# Mutating a Minibinder Against a Bacterial STAS/SEC14 Domain Protein

The target is a bacterial STAS/SEC14 domain-containing protein. Its binding site is a largely hydrophobic surface of helices and loops, interspersed with charged side chains. All structures and binding effects described here are computed rather than measured.

Target sequence: MLTVKRIGENRLDIALQGKLDAMQMRTALDELVMQSAGIEHGLMLYDIVSFHLPSLSAIGVELSRLPAMLKLVKQFDRVAVLTDKQWIKTVSELEGALFPGLTIKAFERHQQDQAEAWLVG

The starting binder has 70 residues in three helices: QKLKEEYKRKVKMVARKRMEGLEQEALEQEDLSDEEKEEYIRELQEMFTSEVDDYLSSDDFDEFIELLAQ

Co-folded model of the target and the binder:
Amino acid sequence: MLTVKRIGENRLDIALQGKLDAMQMRTALDELVMQSAGIEHGLMLYDIVSFHLPSLSAIGVELSRLPAMLKLVKQFDRVAVLTDKQWIKTVSELEGALFPGLTIKAFERHQQDQAEAWLVG
Amino acid sequence: QKLKEEYKRKVKMVARKRMEGLEQEALEQEDLSDEEKEEYIRELQEMFTSEVDDYLSSDDFDEFIELLAQ
């Protein structure tokens, strides 16, 4: 299950828990677009509470939405990723480096307070 | 300008690393048979190659490059 919550004017909190299927991924990405409406200089906390290998169809949905997601990232300045998976930390920070004006920084899940401080600092 | 070709290489590299992470996770799945792991990985590679190449040839990627050049 992937949840999206808007916190005030310019922040989104996203939590990933469990395995995603195609319908769940589609719903979550639609919600992400809707909740991002009007955000400028946004901040995002992406908490990978538990990683489970997604279905192939869910990955297909995510890849098909790549153009829209790449346009959306211009609305955000900082993304903090909470995960205990080293490869996710590495890939997330590389993804952020593709976009001038965006920084993605990964943290261990127990470091949520540090991630919060970095987002607002 | 060669900005477009530089970013094609960057996008492909990042996509490859993401794909490789998912492949490793699939190999570690205890509830998948060896055949199921091989099928997942094969389908994943086909999907990433197809979708990334389609994006890099699309008008959407051209728009992305134009935004970066601003």

Binder helix 1 runs from target L98 toward W87 and L53, helix 2 follows the target from L53 to L70, and helix 3 lies near target K71 and F99. Each variant is built on, and compared with, the best design so far, called the template. Mutated residues always belong to the binder, and their contact partners to the target.

## 1. E43->Q

E43, in helix 2, rests against target L56. For the E43->Q variant, the predicted affinity holds steady, and the template is kept. Glutamine makes the same contact, which suggests that the charge matters little here.

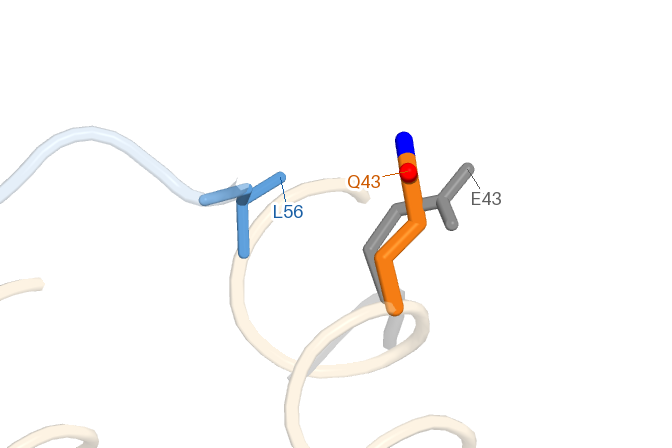
E43->Q beside target L56, with the old side chain in gray, the new one in orange and the target in blue. These views use one predicted model apiece and draw its polar contacts as dashes; the text counts only contacts that most of the models share.

## 2. D60->E

D60, in helix 3, touches target P67 and forms a salt bridge with K71. Following D60->E, the modelled complex shows essentially unchanged binding, so D60 stays. The longer glutamate keeps these interactions and also lies against K71, to no evident benefit.

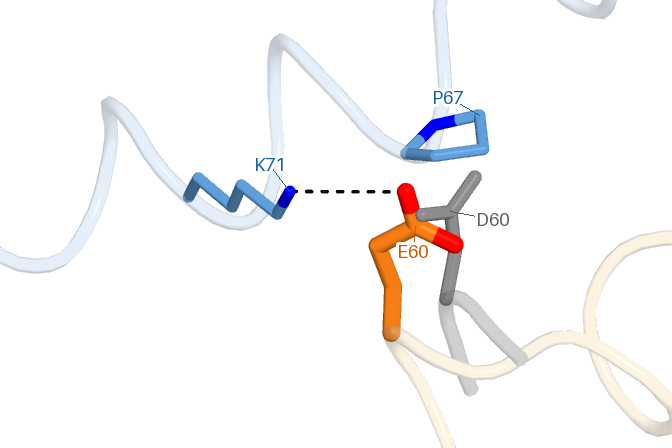
D60->E with target P67 and K71.

## 3. Y7->W, E25->D and F48->Y

In helix 1, Y7 touches target L98 and hydrogen-bonds to its backbone, while E25 sits against F51, K85 and W87, with a salt bridge to K85 and a hydrogen bond to W87. F48, in helix 2, contacts L63. If these mutations are applied, binding is predicted to go down, and none is retained.

W7 gains F99 but loses the backbone bond, and Y48 adds I59. D25 keeps its polar bonds but no longer packs against F51 or K85. Elsewhere, binder D60 loses its salt bridge. Aspartate may be too short for its site, although the effects cannot be separated.

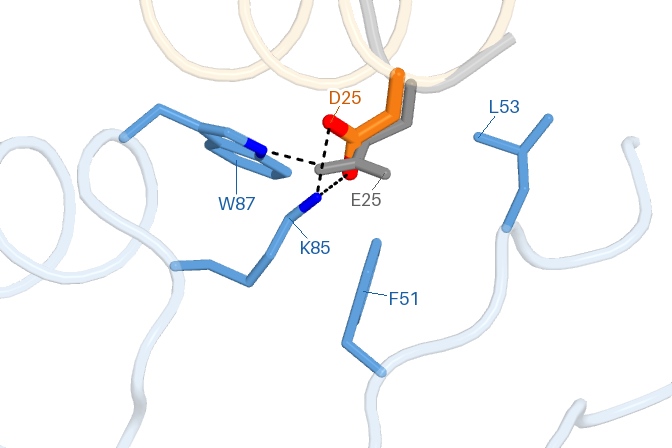
E25->D with target F51, L53, K85 and W87.

## 4. V14->I, M47->I and E51->K

V14, in helix 1, contacts target L94, E95 and L98. In helix 2, M47 spans L56, I59, G60 and L63, and E51 touches L63. For this variant, the predicted affinity improves, and it becomes the template.

I14 keeps the same neighbours, I47 retains only L56, and K51 adds a hydrogen bond to S64. Binder L22 gains target P54, while binder D60 loses its salt bridge. Fuller packing by I14 or the new hydrogen bond could contribute, but neither is tested alone.

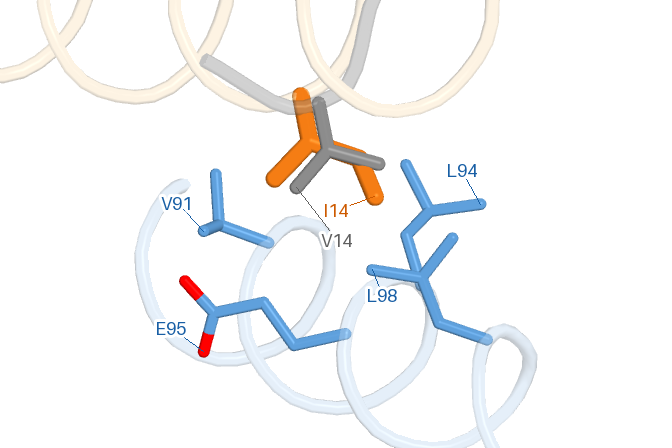
V14->I with target V91, L94, E95 and L98.

## 5. Q29->N

Q29, in the loop after helix 1, leans on target L53. Following Q29->N, the complex shows about the same computed binding, and the template stands. The shorter asparagine only grazes L53, so this contact probably contributes little.

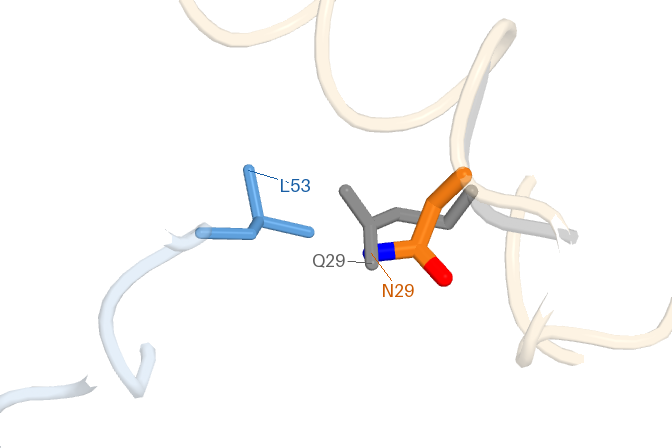
Q29->N beside target L53.

## 6. R18->Q

R18, in helix 1, forms salt bridges with target E62 and E95 and touches V91. If R18->Q is applied, binding is expected to stay flat, so arginine remains. Glutamine keeps only the V91 contact. The salt bridges may do little more than repay the cost of removing water from their charges.

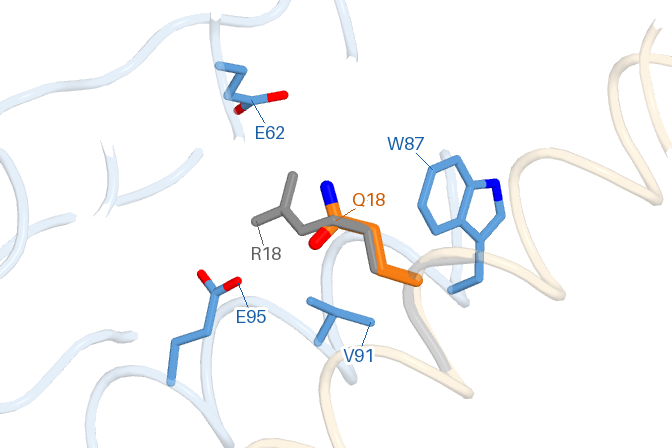
R18->Q with target E62, W87, V91 and E95.

## 7. V11->F

V11, in helix 1, has no consistent contact with the target. For the V11->F variant, the predicted affinity improves, and F11 joins the template. The ring reaches target L70 and L98, probably burying hydrophobic surface that valine is too short to cover. Here the gain can be assigned to a single mutation.

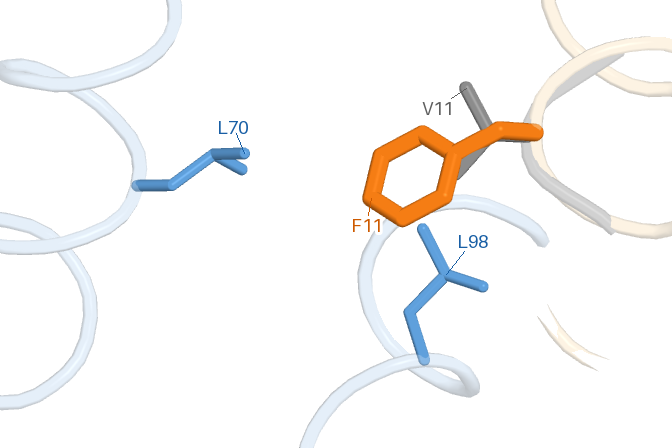
V11->F with target L70 and L98.

## 8. R18->I, L22->V and A26->L

Along helix 1, R18 pairs with target E62 and E95 and touches V91, L22 contacts P54 and W87, and A26 meets L53. Following these mutations, the modelled complex shows impaired binding, and the variant is set aside.

I18 keeps only V91, V22 trades its partners for L53, and L26 stays on L53. Binder Y40 loses L53, and binder K51 its hydrogen bond. Since R18->Q gives up the salt bridges without evident cost, poorer packing at positions 22 and 26 is a likelier cause than the lost charge.

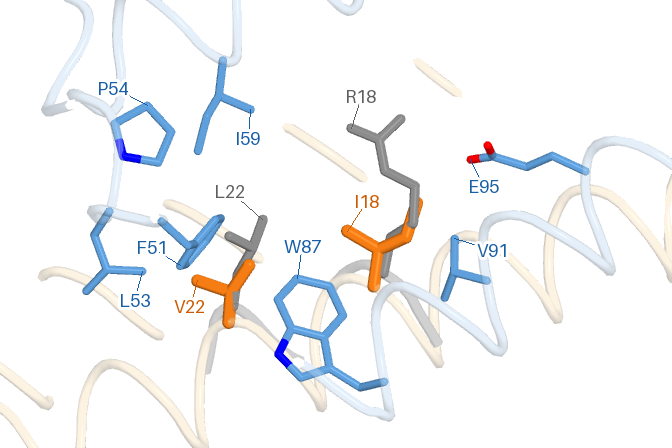
R18->I and L22->V with target residues including L53, P54, W87, V91 and E95.

## 9. Y7->F, I14->Q and K51->E

Y7 hydrogen-bonds to the backbone of target L98, I14 lies against L94, E95 and L98, and K51 touches L63 and bonds to S64. With these mutations applied, predicted binding stays flat, and the template is unchanged.

F7 and E51 lose the hydrogen bonds but stay in contact, with F7 also reaching F99. Q14 keeps its neighbours and bonds to the backbone of V91. Either the lost bonds are minor or the new contacts offset them.

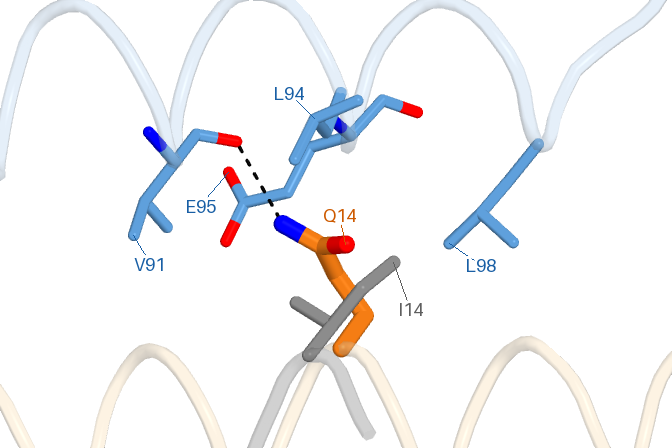
I14->Q with target V91, L94, E95 and L98.

## 10. F11->Y, E43->S and F64->Y

F11 contacts target L70 and L98, E43 touches L56, and F64, in helix 3, meets F99. For this variant, the computed affinity declines, and the template is kept.

Each new residue retains those partners. Y64 adds K74 and a hydrogen bond to the L98 backbone, while binder Y7 loses its own bond to that backbone. Competition between these tyrosines, or the cost of placing the Y11 hydroxyl among leucines, may explain the decline.

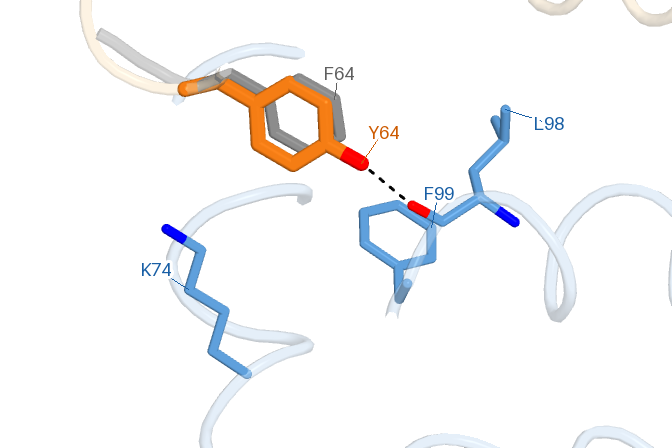
F64->Y with target K74, L98 and F99.

## 11. E25->W, E63->Y and F64->H

E25 bonds to target K85 and W87 beside F51. In helix 3, E63 forms a salt bridge with K71, and F64 touches F99. Following these mutations, the complex shows severely impaired predicted binding, and none is carried forward.

W25 lies against F51, H52, L53 and K85 without glutamate's polar bonds, and Y63 makes no lasting contact. H64 keeps F99 and hydrogen-bonds to K74. Removing the acidic partners of target K85 and K71 together plausibly contributes to the large loss.

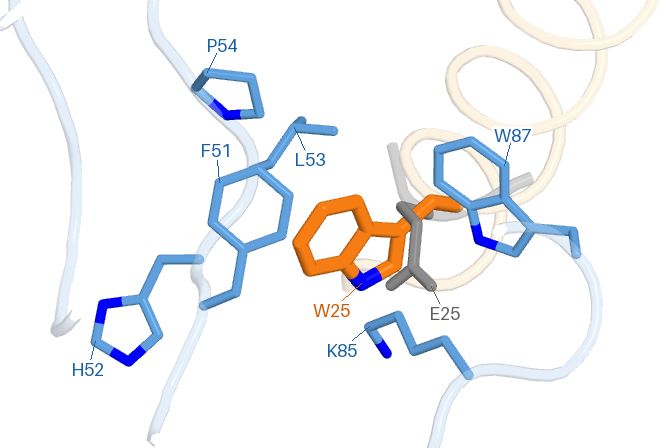
E25->W with target F51, H52, L53, P54, K85 and W87.

## 12. K17->R, Y40->N and Y55->M

K17, in helix 1, touches target L94. In helix 2, Y40 contacts L53 and L56 and bonds to the P54 backbone, while Y55 covers L66, P67 and L70. If these mutations are applied, binding is expected to stay level, so the template stands.

R17 and M55 preserve their contacts, but N40 merely brushes L56. Binder L22 and E25 now reach target L53, which may compensate for the missing Y40 ring.

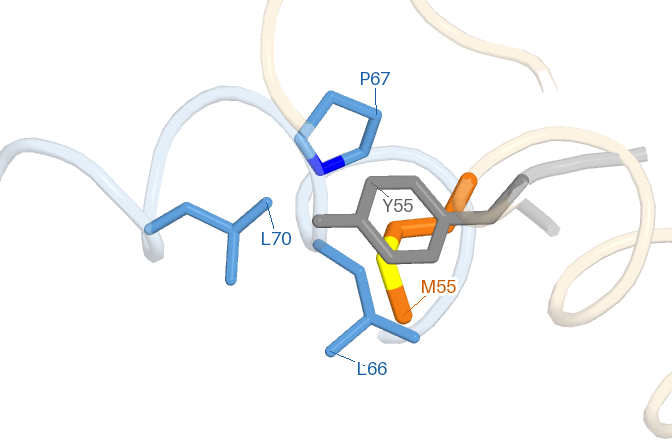
Y55->M with target L66, P67 and L70.

## 13. E25->I, A26->W and Q29->F

E25 bonds to target K85 and W87, while A26 and Q29 both touch L53. For this variant, the predicted affinity declines sharply, and the mutations are discarded.

I25 contacts F51, L53 and W87 but cannot form the polar bonds. W26 stays on L53, F29 has no stable partner, and binder Y40 loses its bond to target P54. The missing glutamate is again a likely cause, perhaps compounded by crowding at position 26.

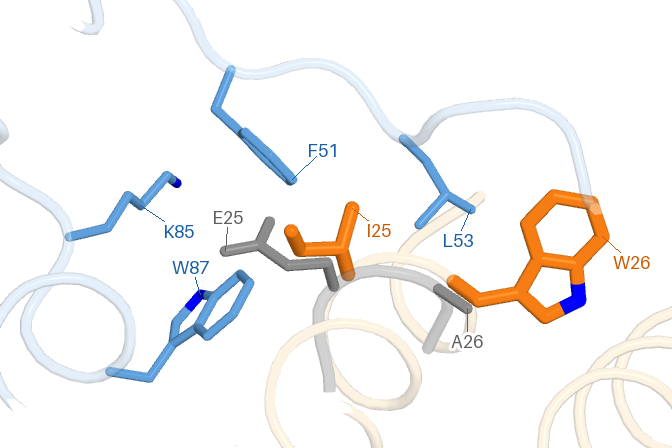
E25->I and A26->W with target F51, L53, K85 and W87.

## 14. E43->Q

E43 still touches target L56, now in a template carrying I47 one helical turn away. Following E43->Q, the modelled complex shows unchanged binding, and E43 stays. Glutamine again keeps L56, consistent with a contact that needs no charge.

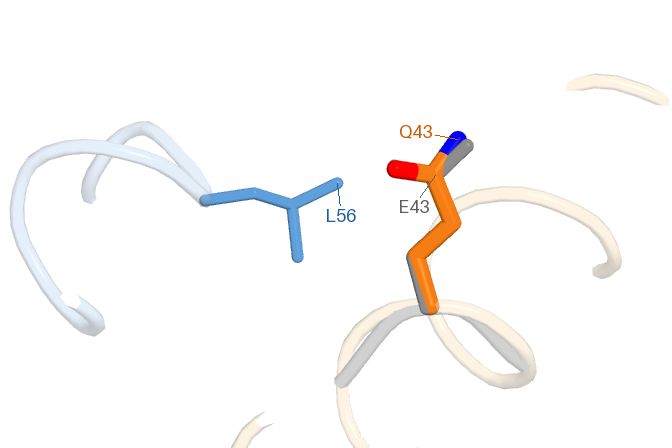
E43->Q beside target L56.

## 15. F48->Y

In this template, F48 lies against target I59 and L63. If F48->Y is applied, binding is predicted to stay flat, and phenylalanine is kept. Tyrosine holds the same partners, so its hydroxyl appears tolerated. This makes it a less likely cause of the decline in variant 3.

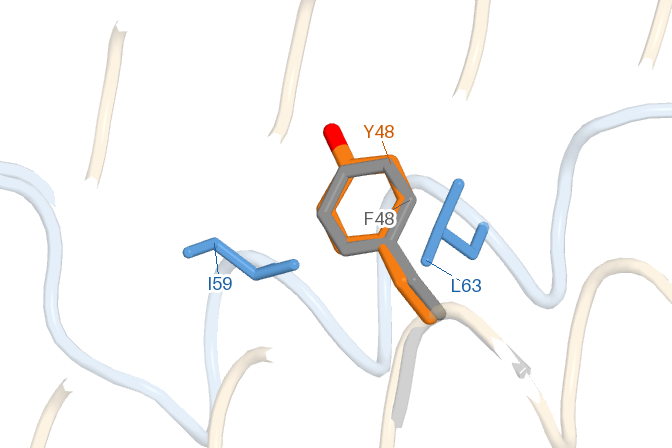
F48->Y with target I59 and L63.

## 16. E5->R, Y7->W and K17->L

In helix 1, E5 has no regular partner, Y7 touches and hydrogen-bonds to target L98, and K17 contacts L94. For this variant, the computed affinity improves, and all three mutations enter the template.

R5 remains unengaged, L17 only skims V91 and L94, and W7 keeps the L98 backbone bond that it lacks in variant 3. Binder F11 shifts from target L98 to L66, binder F64 gains target L70, and binder K51 loses its hydrogen bond. These contacts do not clearly explain the gain.

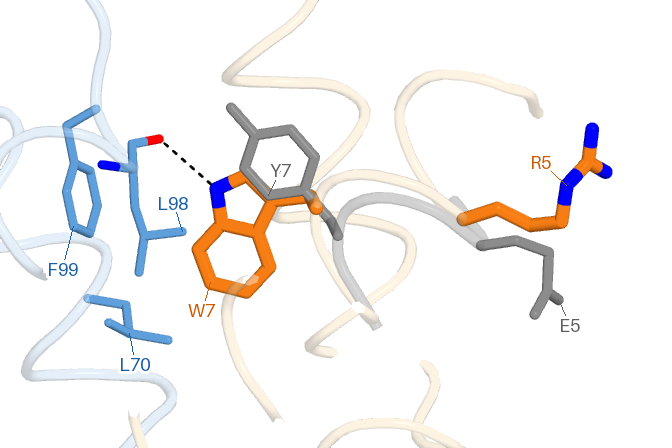
Y7->W and E5->R with target L70, L98 and F99.

## 17. T49->A, F64->L and E66->D

F64 now contacts target L70 and F99, whereas T49 in helix 2 and E66 in helix 3 make no persistent contact. Following these mutations, the complex shows similar predicted binding, and the template is retained.

A49 and D66 remain unengaged, and L64 keeps only L70. Binder W7 picks up target F99, possibly covering for the lost ring, and binder K51 regains its bond to target S64.

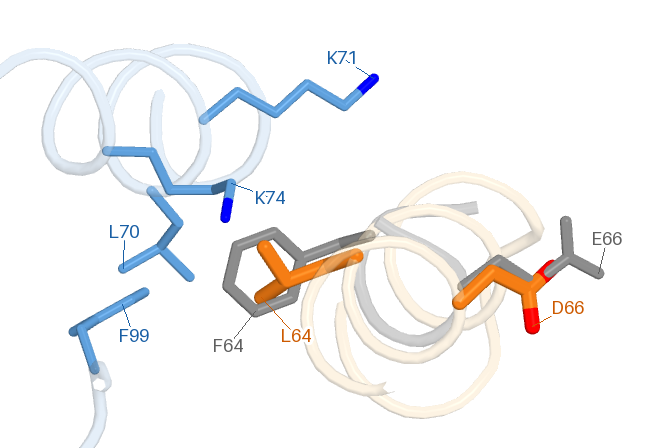
F64->L and E66->D with target L70, K71, K74 and F99.

## 18. F11->Y, G21->F and E25->W

Along helix 1, F11 contacts target L66 and L70, G21 scarcely reaches W87, and E25 bonds to K85 and W87. If these mutations are applied, binding is expected to go down, so the template stands.

Y11 exchanges its partners for L98, F21 settles against W87, and W25 spreads over F51, H52, L53, K85 and W87 without polar bonds. The added aromatic packing apparently cannot make up for losing the glutamate, altering position 11, or both.

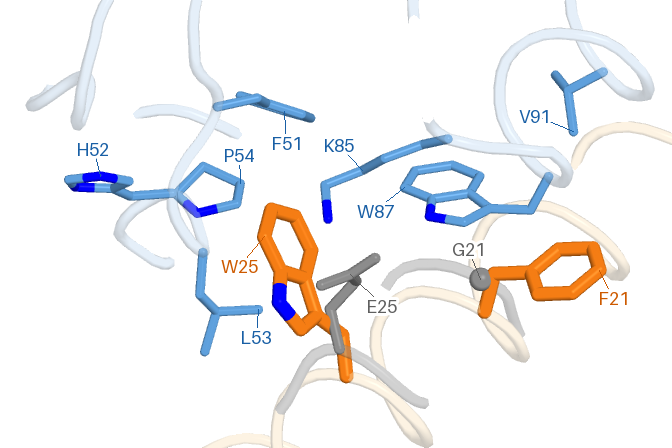
E25->W and G21->F with target residues including F51, H52, L53, K85 and W87.

## The final design and what the target favors

The best design is variant 16, which carries E5->R, Y7->W, V11->F, V14->I, K17->L, M47->I and E51->K. It is predicted to bind far better than the starting design, and its interface is modelled with confidence.

Final sequence: QKLKREWKRKFKMIARLRMEGLEQEALEQEDLSDEEKEEYIRELQEIFTSKVDDYLSSDDFDEFIELLAQ

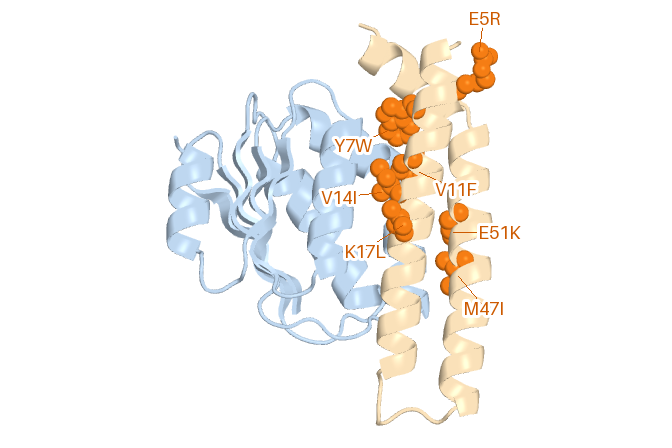
The final complex, with the target in pale blue, the binder in pale orange and the side chains that differ from the start as orange spheres.

The predictions favor large hydrophobic side chains over target L66, L70, L94, L98 and F99, supplied by binder W7, F11, I14, Y55 and F64. Phenylalanine at position 11 has the clearest support, being the only mutation that helps when tested alone. In combination with other changes, methionine at 55, leucine at 64 and even glutamine at 14 are tolerated. Binder L44, I47 and F48 extend the nonpolar face over target L56, I59 and L63, and binder L22 covers target P54 and W87.

Among polar residues, the predictions favor glutamate at binder position 25, which bonds to target K85 and W87 while still reaching F51. Every variant that replaces it fares worse, although each also carries other mutations. Binder E63, opposite target K71, may be worth keeping on weaker evidence, whereas the charges of binder R18 and E43 appear dispensable.

The predictions argue against a shorter or hydrophobic residue at binder position 25. More tentatively, they disfavor tyrosine at 11, polar rings at 64 and bulky residues at 26, all of which appear only in combinations with weaker predicted binding.